Scientist: The target is the ribosome assembly RNA-binding protein YhbY, from Gammaproteobacteria: MLSNPQVRHLRSLAHHLDAMLQTGDKGLTEAVQKEISIALSAHELIKVKLNAERDERAAMTDEIVAWQQCELVQSIGKTIVLYKHNSKAPKITLPKA

The starting nanobody, numbered sequentially, is: QVQLQESGGGLVQAGGSLRLSCAASGYSISRYIMGWYRQAPGKEREFVAAILRGGRTLYADSVKGRFTISRDNAKNTVYLQMNSLKPEDTAVYYCAALAESSTYPFYWGQGTQVTVSS

Predicted complex (target, then binder):
Amino acid sequence: MLSNPQVRHLRSLAHHLDAMLQTGDKGLTEAVQKEISIALSAHELIKVKLNAERDERAAMTDEIVAWQQCELVQSIGKTIVLYKHNSKAPKITLPKA
Amino acid sequence: QVQLQESGGGLVQAGGSLRLSCAASGYSISRYIMGWYRQAPGKEREFVAAILRGGRTLYADSVKGRFTISRDNAKNTVYLQMNSLKPEDTAVYYCAALAESSTYPFYWGQGTQVTVSS
């Protein structure tokens, strides 16, 4: 569970990221979920572009967060920022809560 | 404060059925995403099923057609009906609540053991 300072820190780091992944013509498939999982494990903090309209993007975001067991840091337009701590290979140091 | 208590785990033969329950307190489950996750020894915890806001359900491919998630808002309880169980379904099963917020924080139960014998 992220505190407000921790969310602000992650948003600052994410500002420099490009979308690492995006949904394709078939939307949010199991293959896309697997790619997100691999990216979260490798980087802890990623951007994903959701190529869909607002209501569908909200549903996709819920689905991703539930599947990945990750945290939503930010949603800007069609892009979401996701964070998942990797205790075996940490990449990001969070400020105190 | 959200508290979740799983129950209904146990030992069952392959091909059998089991129903898990997750009783929630400290909030109404109707406003949250509720999910089931499992962790087998030596493996990462994995997604099993969720019931999203508005009632839409989501399943991992490995359990589609065999498992059904449901909720009873009056009892503030989420269920996982597990049919056609396989030894590969052996794991500790965790209930989770995903709070409605911009950060989607997870609240976890303590888990219930499911063991499927061949």

Colleague: All structures and binding effects here are a model's presumably reasonable guesses, not measurements.

Scientist: The first candidate is Y104F, in CDR3. The binder's Tyr104 hydrogen-bonds to the target's Asp62 and lies against Val65 and Leu72. Is complex formation favoured or disfavoured?

Colleague: Disfavoured, by prediction. Phe104 only grazes the target's Glu71. The hydroxyl it lacks probably holds tyrosine's ring in place, so tyrosine stays.

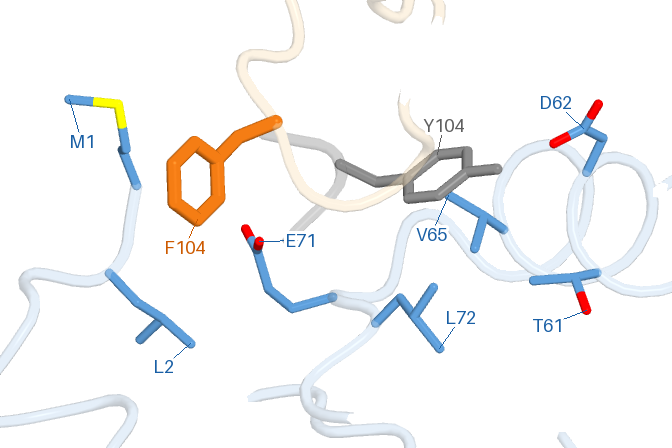
Y104F near the target's Asp62, Val65, Glu71 and Leu72, with the old side chain gray, the new one orange and target residues blue. These views use one predicted model apiece and draw its polar contacts as dashes; the text goes by what most predictions agree on, which may be fewer bonds.

Scientist: CDR3's Glu100 has no steady contact. Would E100Y be expected to beat the working design?

Colleague: Most likely, yes. Tyr100 brushes the target's Asp62, and the binder's Arg53 now rests against it too. Removing a negative charge near that aspartate may be what helps. E100Y joins the working design.

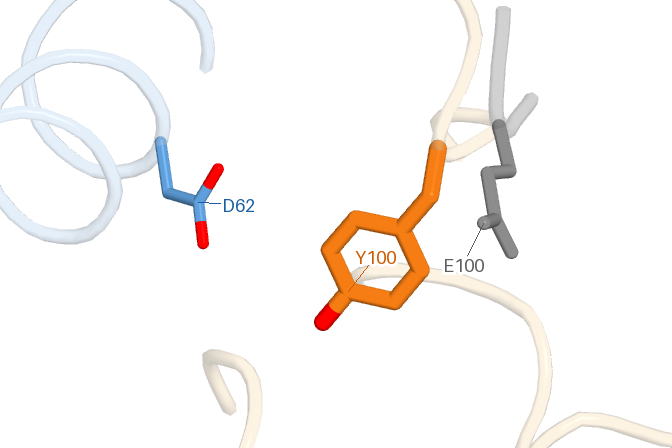
E100Y with the target's Asp62.

Scientist: CDR3's Tyr107 touches the target's Met1. Is Y107E predicted to gain binding?

Colleague: No, it is predicted to lose a lot. Glu107 finds no partner, and the binder's Tyr104 loses its hydrogen bond to the target's Asp62. Replacing the ring with a charge may unsettle the loop.

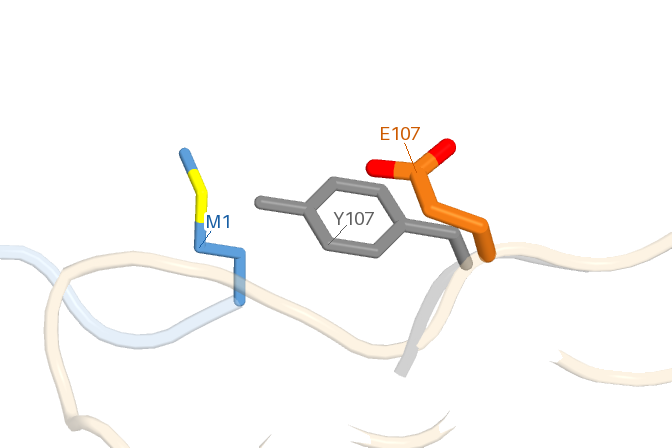
Y107E with the target's Met1.

Scientist: CDR3's Leu98 sits against the target's Val65 and Ala66, while Tyr104 contacts the target's Thr61, Asp62, Val65 and Leu72. Do L98W and Y104K together favour the complex?

Colleague: They strongly disfavour it in the model, which finds no reliable binding arrangement. Tryptophan could crowd the helix and lysine lacks the ring, but their effects can't be separated.

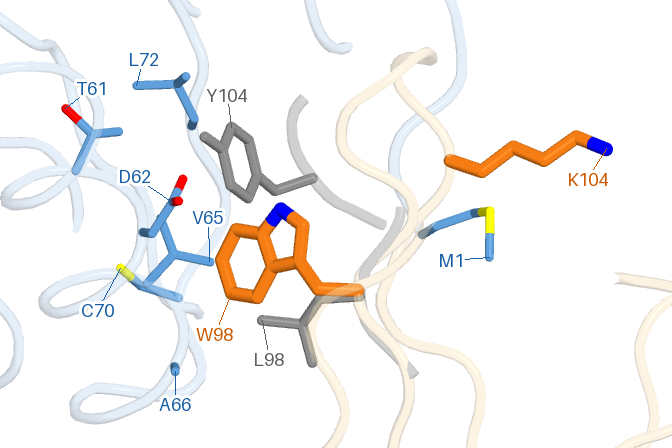
L98W and Y104K laid onto the earlier pose, near the target's Asp62, Val65, Ala66 and Leu72.

Scientist: CDR2's Arg53 forms a salt bridge with the target's Asp62, and CDR3's Thr103 bonds backbone to backbone with the target's Leu72. Would R53E with T103F outdo the working design?

Colleague: Probably not; it is predicted to fall far short, and can't be placed with confidence. Glutamate might repel Asp62, though either swap could be responsible.

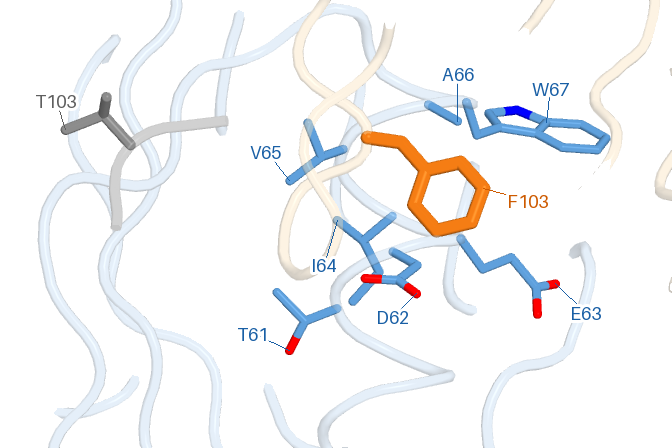
T103F laid onto the earlier pose, with the target's Thr61 through Trp67.

Scientist: Back to the binder's Leu98, against the target's Val65 and Ala66. Is L98F a gain?

Colleague: No, a large predicted loss. Phe98 holds no steady contact, and the binder's Tyr104 stops resting against the target's Asp62. The ring seems too bulky here.

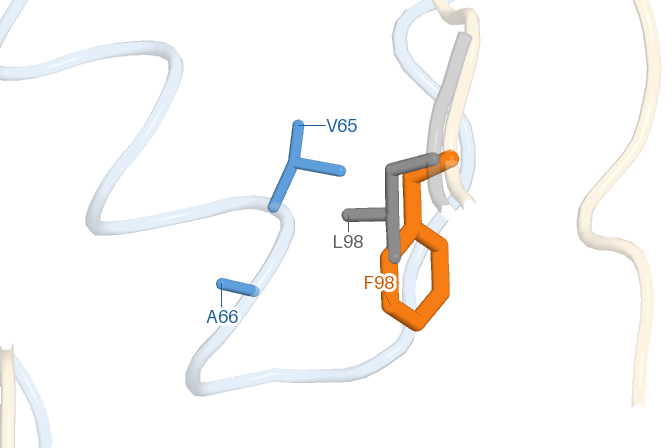
L98F with the target's Val65 and Ala66.

Scientist: And L98S, at that same contact: favoured or disfavoured?

Colleague: Heavily disfavoured, as modelled. Ser98 only skims the target's Val65, and CDR2 loses several contacts. Serine is probably too small and polar for this hydrophobic patch. Leucine stays for now.

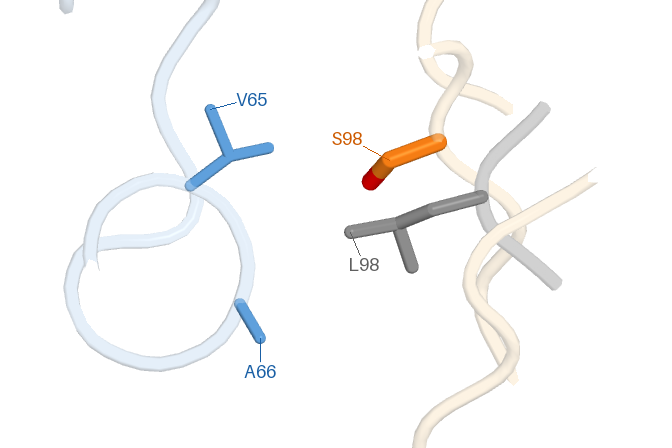
L98S with the target's Val65 and Ala66.

Scientist: CDR2's Leu52 lies against the target's Asp62 and Glu63. Is L52S predicted to bind better than the working design?

Colleague: No; it is expected to be far worse, with no dependable pose. Leucine may cover the carbon portions of those acidic side chains, which serine is too short to do.

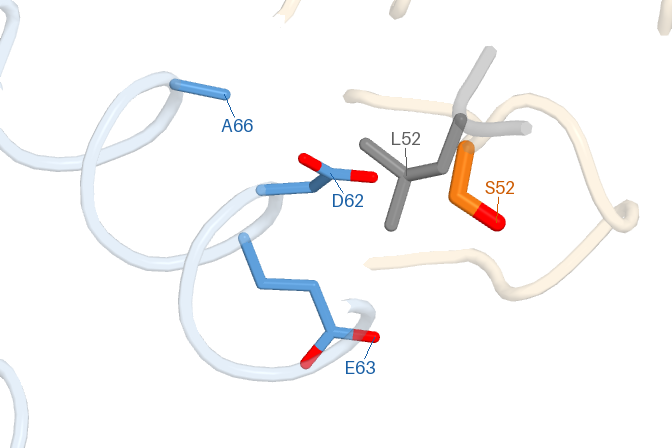
L52S with the target's Asp62, Glu63 and Ala66.

Scientist: Does L52Y, replacing that same leucine, count as a gain?

Colleague: No, predicted binding drops sharply, again without a trustworthy pose. Since both smaller and larger replacements fare badly, leucine's size and shape seem to matter.

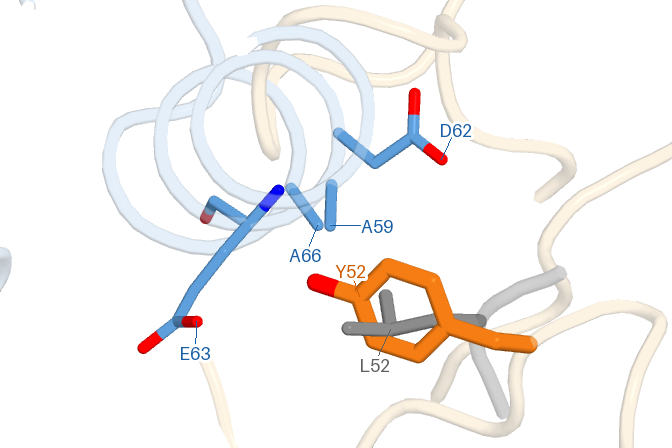
L52Y laid onto the earlier pose, with the target's Ala59, Asp62, Glu63 and Ala66.

Scientist: CDR3's Pro105 touches the target's Met1. Does P105R favour the complex?

Colleague: Yes, it is favoured in the prediction. Arg105 still touches Met1, while the binder's Thr103 loses its backbone bond to the target's Leu72. The contacts don't explain the gain. P105R is carried forward.

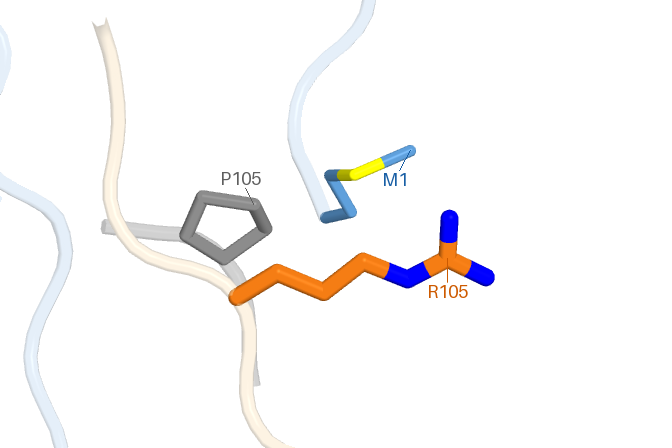
P105R with the target's Met1.

Scientist: The binder's Tyr104 now hydrogen-bonds to both the side chain and backbone of the target's Asp62, and still meets Thr61, Val65 and Leu72. Would Y104Q beat the working design?

Colleague: Probably not; it is predicted to trail badly. Gln104 bonds to the backbone of the target's Cys70 and Leu72 but leaves the helix. Together with Y104F, this suggests the site needs both ring and hydroxyl.

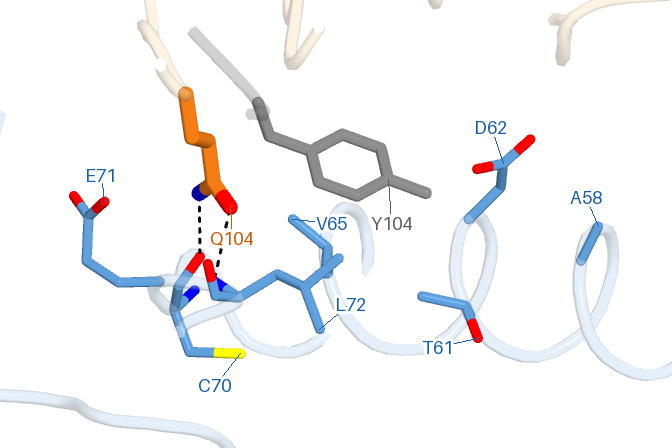
Y104Q with the target's Asp62, Val65, Cys70 and Leu72.

Scientist: In CDR3, Leu98 meets the target's Val65 and Ala66, and Thr103 now has no steady partner. Is L98I with T103Q a gain?

Colleague: Yes, it is predicted to gain binding. Ile98 keeps the Ala66 contact, while Gln103 reaches the target's Met1 and Leu2 and bonds to Leu2's backbone. Isoleucine preserves leucine's size, and glutamine's length plausibly adds a grip on the N-terminus. Neither can be credited alone, and both enter the working design.

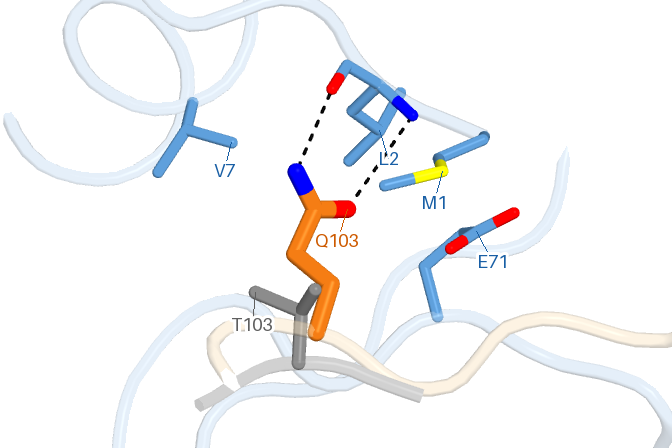
T103Q with the target's Met1, Leu2, Val7 and Glu71.

Scientist: CDR2's Gly54 has no steady contact, and the binder's Gln103 holds the target's Met1 and Leu2. Is the complex favoured by G54N with Q103R?

Colleague: Neither favoured nor disfavoured; predicted binding is about the same. Asn54 grazes the target's Ala59. Arg103 keeps the Leu2 backbone bond but trades contact with the target's Met1 and Leu2 for Val7 and a hydrogen bond to Asn4. That may be an even exchange. Neither swap is kept.

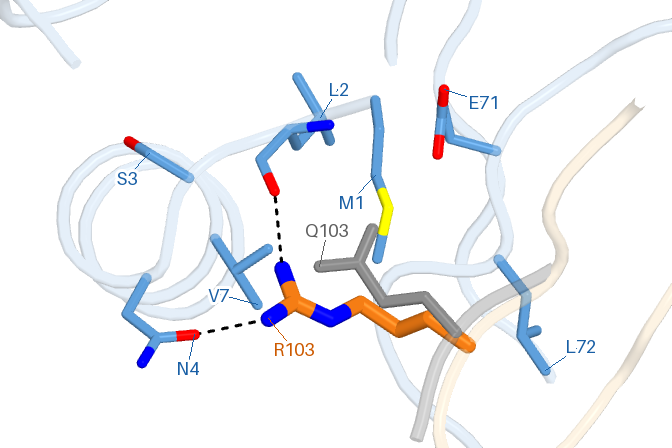
Q103R with the target's Met1, Leu2, Asn4 and Val7.

Scientist: CDR3's Ser101 makes no lasting contact. Would S101T improve on the working design?

Colleague: Probably not; they're modelled as about even. Thr101 doesn't engage the target either, so its extra methyl presumably has little to do. Serine stays.

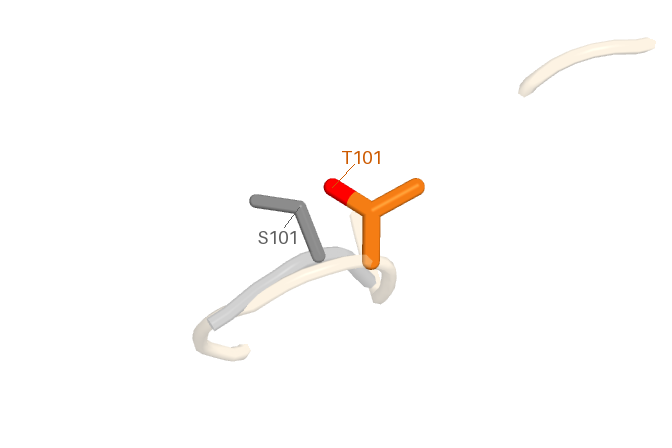
S101T, with no target residue close enough to draw.

Scientist: In CDR2, Arg53 pairs with the target's Asp62, and Tyr59 skims the target's Trp67. Is R53K with Y59A expected to gain binding?

Colleague: No, predicted binding is roughly neutral. Lys53 loses the salt bridge, and Ala59 still skims Trp67. That bridge looks dispensable, at least in this pairing, where the positive charge remains. The working design is unchanged.

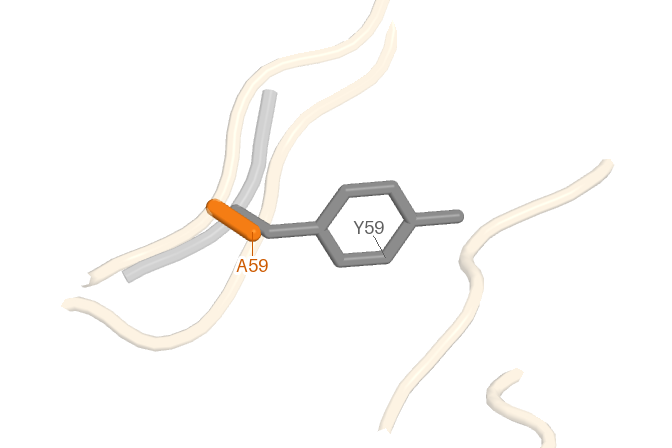
Y59A, with no target residue close enough to draw.

Scientist: CDR2's Arg56 forms a salt bridge with the target's Glu63. Is R56G favoured or disfavoured?

Colleague: Strongly disfavoured, the model says. Gly56 makes no steady contact, and the nanobody shifts on the target. The bridge may fix its orientation, though glycine could also loosen the loop. Arginine stays.

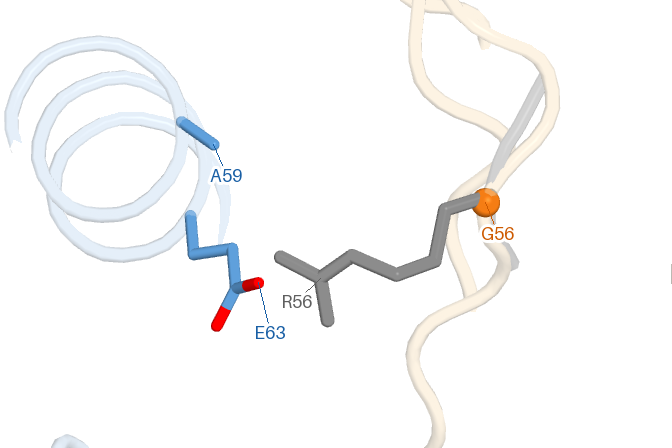
R56G with the target's Ala59 and Glu63.

Scientist: Which design comes out best overall?

Colleague: The one carrying L98I, E100Y, T103Q and P105R, predicted to bind far better than the start, with a confidently modelled interface: QVQLQESGGGLVQAGGSLRLSCAASGYSISRYIMGWYRQAPGKEREFVAAILRGGRTLYADSVKGRFTISRDNAKNTVYLQMNSLKPEDTAVYYCAAIAYSSQYRFYWGQGTQVTVSS

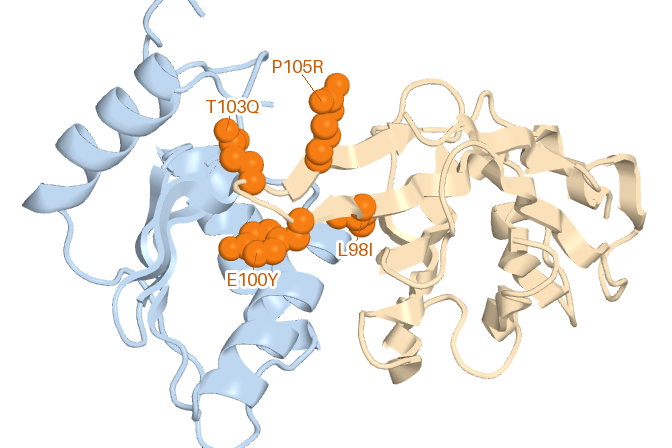
The final complex, with the target pale blue, the binder pale orange and the side chains that differ from the start as orange spheres.

Scientist: What does this target want from a binder?

Colleague: The predictions favour a close fit along its helix from Thr61 to Trp67. On the binder, that means tyrosine at 104 to bond with the target's Asp62 and cover Val65 and Leu72, leucine at 52, and arginine at 56 to pair with the target's Glu63. Binder position 98 suits a medium aliphatic side chain facing the target's Ala66. The binder's Tyr37, Arg45, Phe47 and Phe106 contact the target's stretch from Val65 to Gln69, though no candidate tests them.

Elsewhere in CDR3, the predictions favour tyrosine over glutamate at 100 and arginine over proline at 105. A long polar side chain at 103 appears to suit the target's N-terminus. They disfavour aromatic rings or serine at binder positions 52 and 98, glutamate at 107, glycine at 56, and giving up either the ring or the hydroxyl at 104.